Scientist: What surface does this nanobody cover on the putative HTH-type transcriptional repressor CzrA from Lactobacillales?

The target sequence is: MYDEQVIEELAQFFKAVADASRLKLLLYLMKQEANVNELAEATGLTLSGVSQQLKLLKLMKLVKSSKQGKYVYYSLDDHHVKHIINDSLIHLSEGGSE

The starting nanobody is: EVQLVESGGGLVQPGGSLTLSCAASGSTSNIAVMAWYRQAPGKKRELVAGIHVEGITRYMDSVKGRFTISRDNAKNSVYLQMNSLRAEDTAVYYCAAELAVTDPKGREIIYWGQGTLVTVSS

Predicted structure:
Amino acid sequence: MYDEQVIEELAQFFKAVADASRLKLLLYLMKQEANVNELAEATGLTLSGVSQQLKLLKLMKLVKSSKQGKYVYYSLDDHHVKHIINDSLIHLSEGGSE
Amino acid sequence: EVQLVESGGGLVQPGGSLTLSCAASGSTSNIAVMAWYRQAPGKKRELVAGIHVEGITRYMDSVKGRFTISRDNAKNSVYLQMNSLRAEDTAVYYCAAELAVTDPKGREIIYWGQGTLVTVSS
Repeated sequence: MYDEQVIEELAQFFKAVADASRLKLLLYLMKQEANVNELAEATGLTLSGVSQQLKLLKLMKLVKSSKQGKYVYYSLDDHHVKHIINDSLIHLSEGGSE
Repeated sequence: EVQLVESGGGLVQPGGSLTLSCAASGSTSNIAVMAWYRQAPGKKRELVAGIHVEGITRYMDSVKGRFTISRDNAKNSVYLQMNSLRAEDTAVYYCAAELAVTDPKGREIIYWGQGTLVTVSS
């Protein structure tokens, strides 16, 4: 039986993932790293919207940033996030008759 | 242009409680994350707890279950309820506000308060 603190942490993790805007960012970053401008362009979100969502994702350690030259680039923090998203996508595609 | 004012620090016995408050003023409409950091003498400043404008929270391991971060977006304020305090919690606690916007190079814009001292002594 899991501790109440662990259950709450897991709930916060899923809340961070369960948003269309954040999923658009995560799905793009699963393929390649990007700066804020590239993410806004690729997703159709505003610069401030991308930045706000990245701050949440970084707070929750779903993404990380690194300075590359004069720009900051974002990427997925580790492969566990990628696996969780990929497994969820596989689950959705298993309903293939839809 | 965000100014942060902390309050609530002080001297407390082990096992005691304190509530830290931080009020943000100025250009506050774009604050994405508010957080509490702490720095003990000779140690690096570390994140204690953070809360996003949408309400999602994160805590450092050693404070989980003892500290609660909360946020009043209408008042642009963040609070840290500290229970079951230990000597190891002694530090200067800093309020931080990270904006939703970045500079043109994508660098994060973070404002810091002056700090409030919390002393836990037997």

Colleague: It covers a mostly helical face where lysines and glutamines surround leucines and a methionine, along with a neighbouring strand. Nothing is measured in a lab: structures and outcomes alike are a model's predictions. Numbering runs sequentially along each chain, without an antibody scheme.

Scientist: What does A100S do in CDR3? The alanine rests on target Q52, and its backbone hydrogen-bonds to S51 and Q52.

Colleague: Computed binding is about the same, so the baseline stays. Serine keeps the packing and the bond to target S51, though not the bond to Q52. A small polar group seems tolerated.

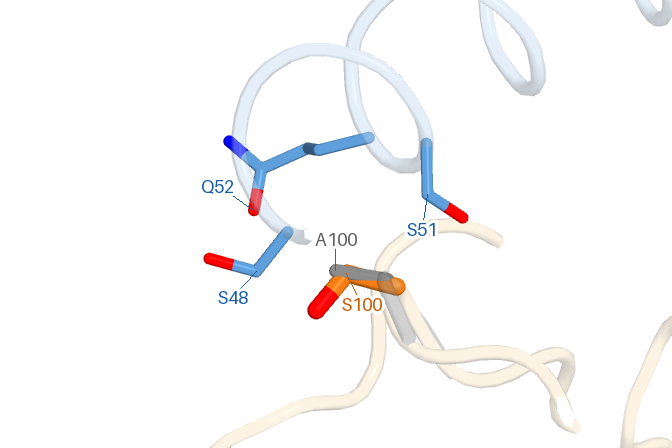
A100S beside target S48, S51 and Q52, with the old side chain gray, the new one orange and target residues blue. Here and below, any dashes link polar atoms that lie close in one sampled model; a bond that most other predictions lack is treated as absent in the text.

Scientist: And A32E+I56Q? A32 in CDR1 touches target K55, while I56 in CDR2 lies against target K15, A16, L56 and M60.

Colleague: The modelled interaction hardly changes, and neither mutation is kept. The glutamate hydrogen-bonds to target Q52, the glutamine retains only L56 and M60, and binder E54 loses its salt bridge to target R22. Gains and losses may cancel.

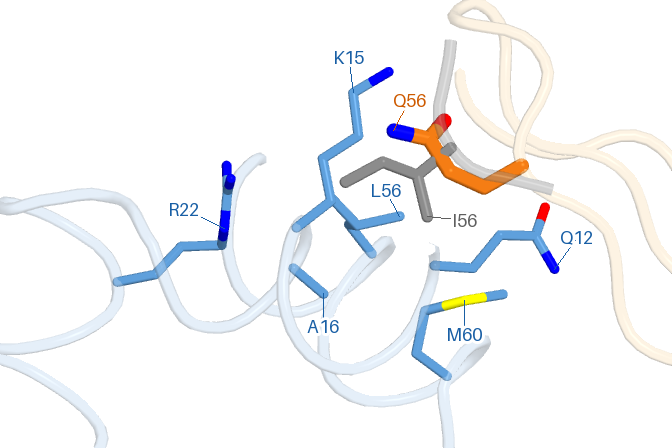
I56Q among target K15, A16, L56 and M60.

Scientist: G50 in CDR2 only grazes target L59. What happens with G50M?

Colleague: That mutant is far less likely to bind, by the model. It cannot be placed reliably on the target, so there are no contacts to interpret. There may be little room for a long side chain.

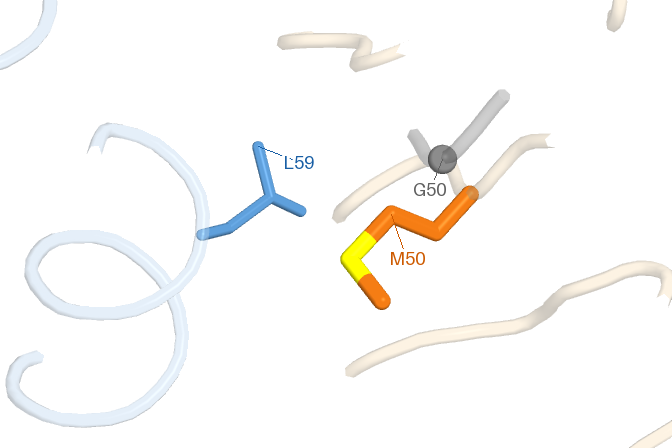
G50M next to target L59.

Scientist: What about G50K, at the same spot by target L59?

Colleague: Computed binding goes down, so glycine stays. Lysine reaches target L59, but binder A32 leaves target K55 and binder I56 leaves target A16. Although other contacts form, the added bulk probably shifts the fit unfavorably.

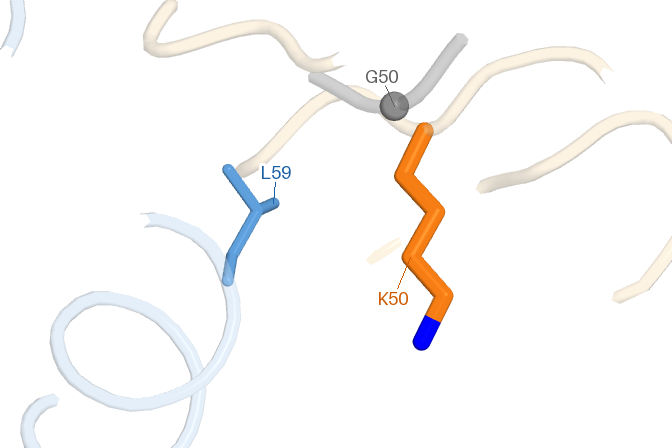
G50K next to target L59.

Scientist: V101 in CDR3 just brushes target S48 and S51. How does V101A fare?

Colleague: It is predicted to bind more tightly and becomes the baseline. The alanine's backbone hydrogen-bonds to target S51, and that of binder A100 to target S48. Removing the branched side chain may let the loop settle closer.

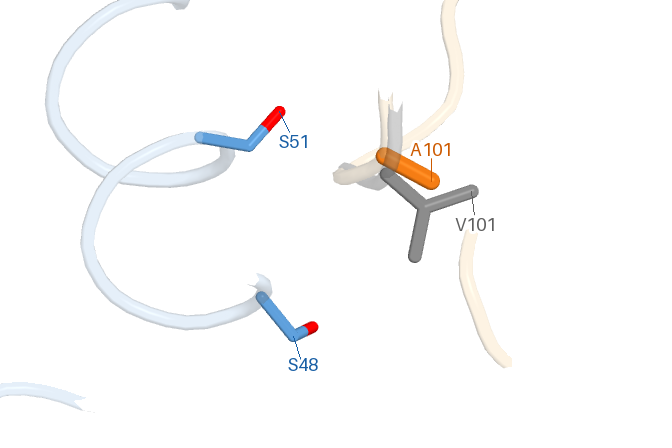
V101A with target S48 and S51.

Scientist: Binder A100 now has that bond to target S48 and still rests on Q52. What about A100M?

Colleague: The modelled interaction gets much weaker, and alanine is retained. No trustworthy bound arrangement emerges, which leaves the cause unclear.

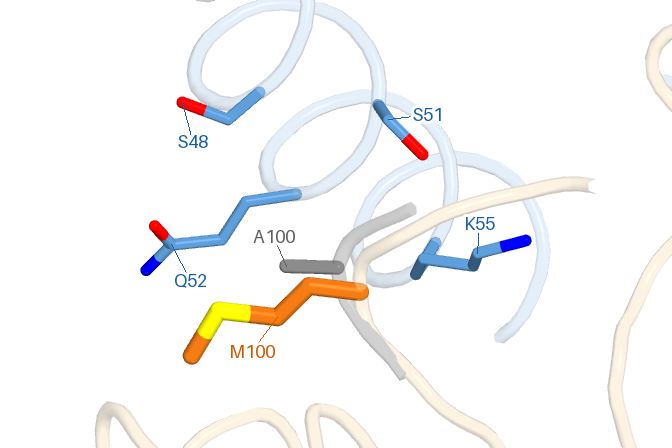
A100M near target S48, S51, Q52 and K55.

Scientist: H52 in CDR2 hydrogen-bonds to the backbone of target Q52 and leans on L56. What does H52F do?

Colleague: It is expected to be a weaker binder and is set aside. Phenylalanine touches both target residues, but its ring cannot make the hydrogen bond, and binder E54 loses its bond to target Q53. Histidine's polar nitrogens seem to matter here.

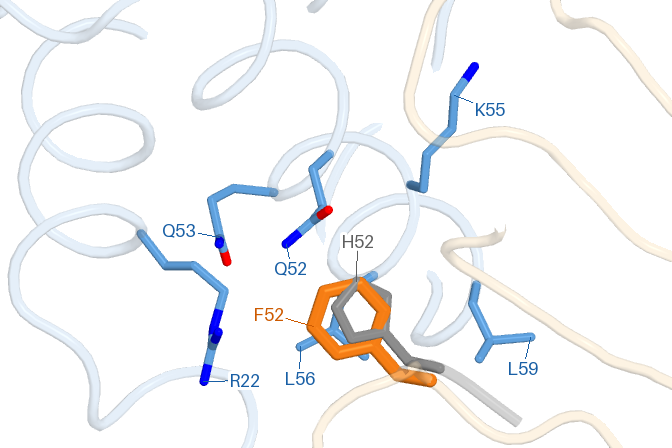
H52F among target Q52, Q53, K55 and L56.

Scientist: And V33E, where the CDR1 valine sits against target K55?

Colleague: Computed binding goes down sharply, so valine remains. The model finds no convincing complex. Despite the nearby lysine, a partly buried carboxylate might lose more in shedding water than it gains from the opposite charge.

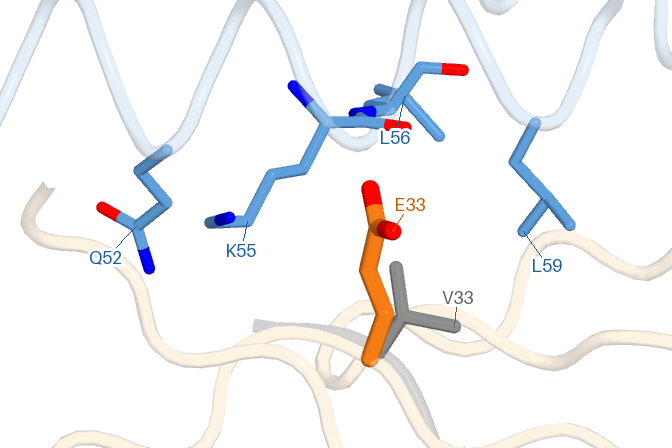
V33E near target Q52, K55, L56 and L59.

Scientist: E108 in CDR3 touches target K55 and forms a salt bridge with K58. How about E108Y?

Colleague: This one is predicted to bind more weakly and is dropped. Tyrosine still touches target K55, but the salt bridge is gone. New packing by binder P104 on target N37 and L47 apparently cannot replace the charge pair.

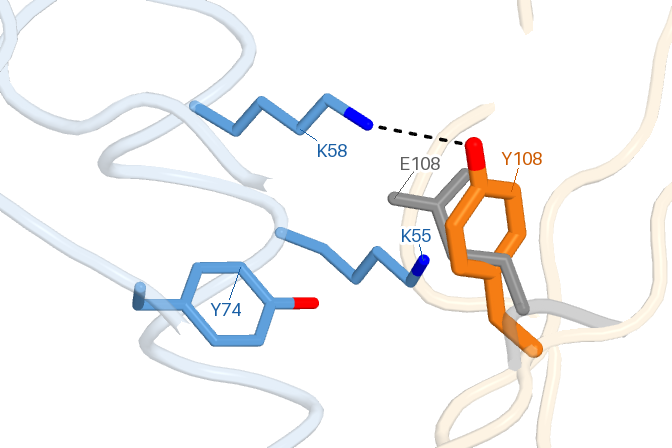
E108Y with target K55, K58 and Y74.

Scientist: What comes of I56Y+A100Q? The isoleucine covers target K15, A16, L56 and M60, and the alanine meets S48 and Q52.

Colleague: Predicted binding is roughly level, leaving the baseline in place. Tyrosine keeps that packing, adds target Q12 and hydrogen-bonds to the K15 backbone, while the glutamine bonds to target S51 and Q52. Binder H52 loses its hydrogen bond and V33 its packing, perhaps offsetting the additions.

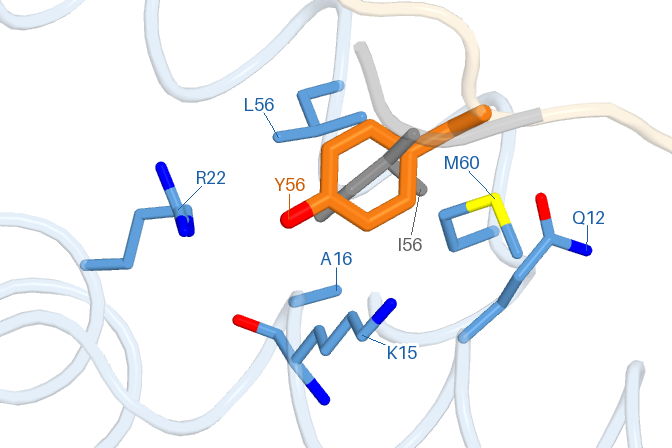
I56Y among target Q12, K15, A16, L56 and M60.

Scientist: In this baseline, E98 in CDR3 lies against target K55 without a salt bridge. What does E98D change?

Colleague: The modelled interaction gets stronger, and E98D joins V101A in the baseline. Aspartate forms a salt bridge with target K55, which also gains hydrogen bonds to the backbones of binder L99 and A101. The shorter acid probably positions the lysine's tip where the loop can surround it.

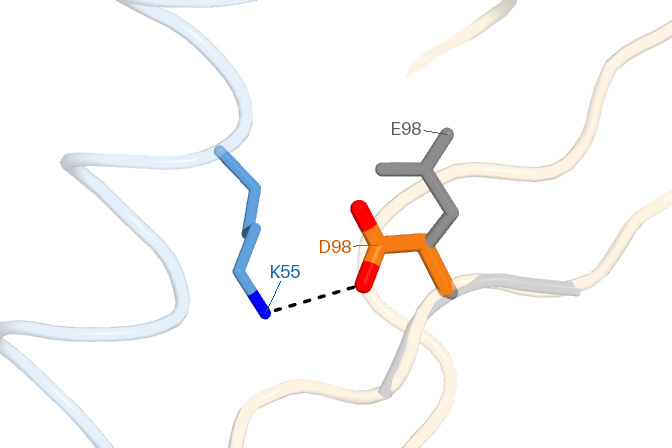
E98D beside target K55.

Scientist: And I56E+A100L? Here the isoleucine touches target K15, L56 and M60, and the alanine still meets S48 and Q52.

Colleague: There is little change in computed binding, so neither is carried forward. Glutamate keeps only target L56, while leucine lies on S51 and Q52. With leucine and glutamine both tolerated at binder position 100 in double mutants, size alone seems not to explain A100M.

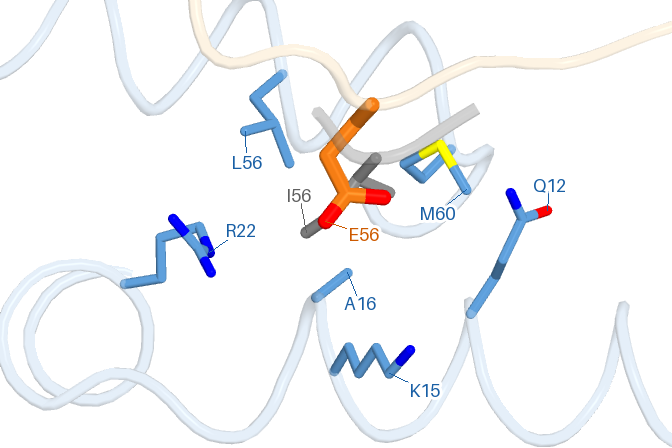
I56E near target K15, R22, L56 and M60.

Scientist: What about I56Q alone, replacing that same isoleucine on target K15, L56 and M60?

Colleague: It is about as likely to bind, by the model, and the baseline holds. Glutamine gives up target K15 but keeps L56 and M60, suggesting that this packing does not require a fully hydrophobic residue.

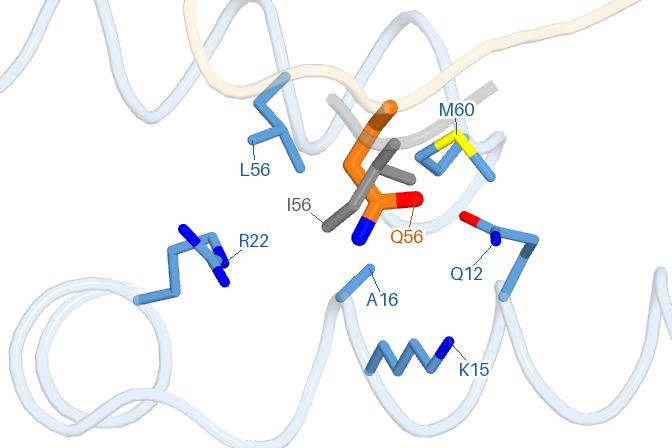
I56Q with target K15, A16, L56 and M60.

Scientist: The backbone of binder A101 now hydrogen-bonds to target K55. How does A101Q do?

Colleague: Computed binding goes down, so it is not adopted. The bond disappears, and glutamine only skims target S51 and K55. Like valine, it may keep the loop's backbone from approaching the helix.

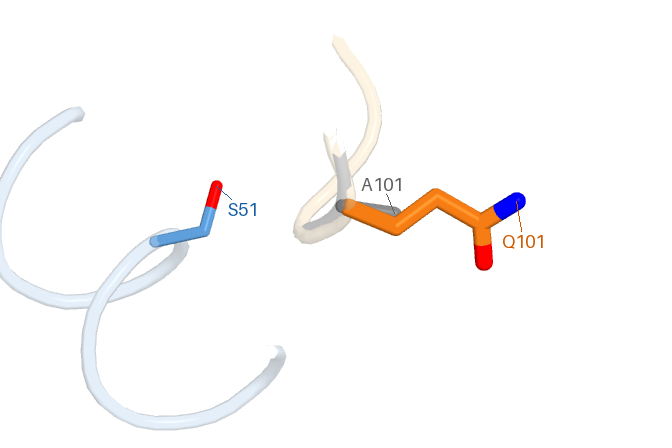
A101Q beside target S51.

Scientist: Consider A32T+R58L. A32 touches target Q52 and K55, and R58 in CDR2 lies along target L59, M60 and the similarly charged K61.

Colleague: That mutant is expected to be a much weaker binder and is discarded. Threonine keeps alanine's contacts, and leucine keeps target L59 and M60 while removing the charge conflict. However, binder A100 and A101 lose their backbone hydrogen bonds. The fit may shift, but neither mutation can be singled out.

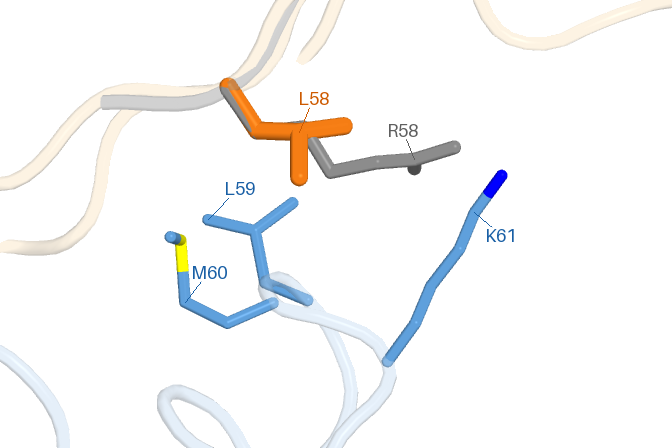
R58L with target L59, M60 and K61.

Scientist: What does I56N do to the isoleucine's patch of target K15, L56 and M60?

Colleague: The modelled interaction stays much as it is, and so does the baseline. Asparagine, like glutamine, retains target L56 and M60, further suggesting a permissive position.

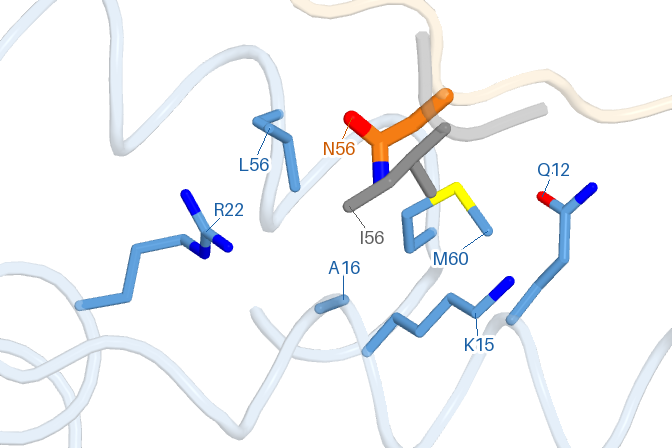
I56N among target K15, A16, L56 and M60.

Scientist: And A101P+R107E in CDR3? The alanine's backbone bonds to target K55, and the arginine rests on target V72.

Colleague: Computed binding goes up, and both enter the baseline. Proline's backbone hydrogen-bonds to target S51, and glutamate forms a salt bridge with target K67. Proline may stiffen the loop while the charge reversal suits the lysine, though their contributions cannot be separated.

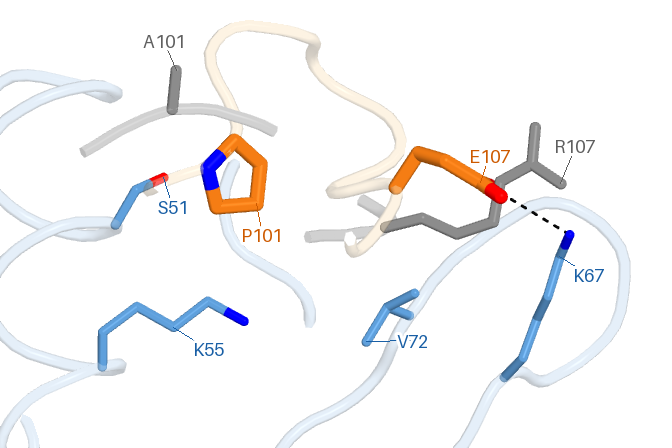
A101P+R107E with target S51, K55, K67 and V72.

Scientist: Binder A32 now touches just target K55. What happens with A32N?

Colleague: It is predicted to bind far more weakly, so alanine stays. Asparagine touches target Q52 instead, and binder H52, E54 and R58 lose hydrogen bonds. The disturbance seems to spread into CDR2. Since A32E+I56Q is tolerated in the starting design, size or polarity alone is an unlikely cause.

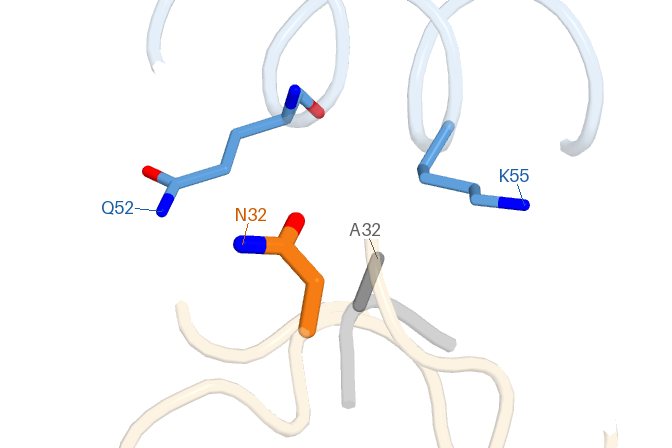
A32N beside target Q52 and K55.

Scientist: Which design comes out best overall?

Colleague: E98D+V101P+R107E, which is expected to be a far stronger binder than the start and has a confidently predicted interface.

Its sequence is: EVQLVESGGGLVQPGGSLTLSCAASGSTSNIAVMAWYRQAPGKKRELVAGIHVEGITRYMDSVKGRFTISRDNAKNSVYLQMNSLRAEDTAVYYCAADLAPTDPKGEEIIYWGQGTLVTVSS

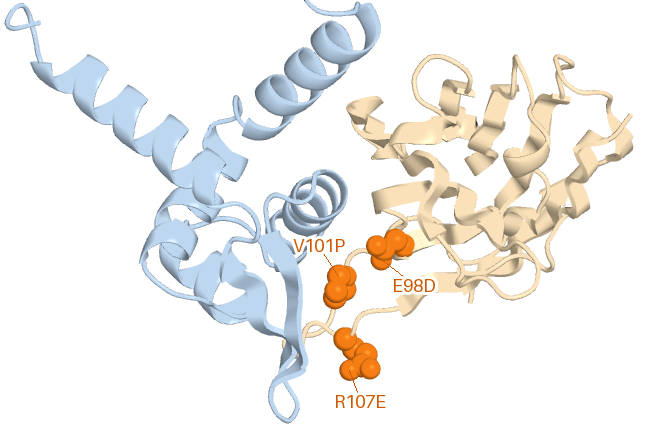
The whole final complex, with the target pale blue, the binder pale orange and the side chains of E98D+V101P+R107E as orange spheres.

Scientist: So what does this target want from a binder?

Colleague: The predictions favor an acidic CDR3 facing the target's lysines: binder D98 with target K55, binder E107 with target K67, and binder E108 with target K55 and K58. They also favor alanine at binder position 101, or proline alongside E107, where the backbone can hydrogen-bond to the helix.

In CDR1, the preferred design rests small nonpolar A32 and V33 on target K55. In CDR2, it keeps the hydrogen-bonding ring of H52, pairs E54 with target R22, and lays R58 across target L59 and M60. Binder position 56 accepts varied side chains without a predicted gain.

On the binder, the predictions argue against long side chains at 50, phenylalanine at 52, glutamate at 33, asparagine at 32, methionine at 100, valine or glutamine at 101, tyrosine at 108, and the combination A32T+R58L.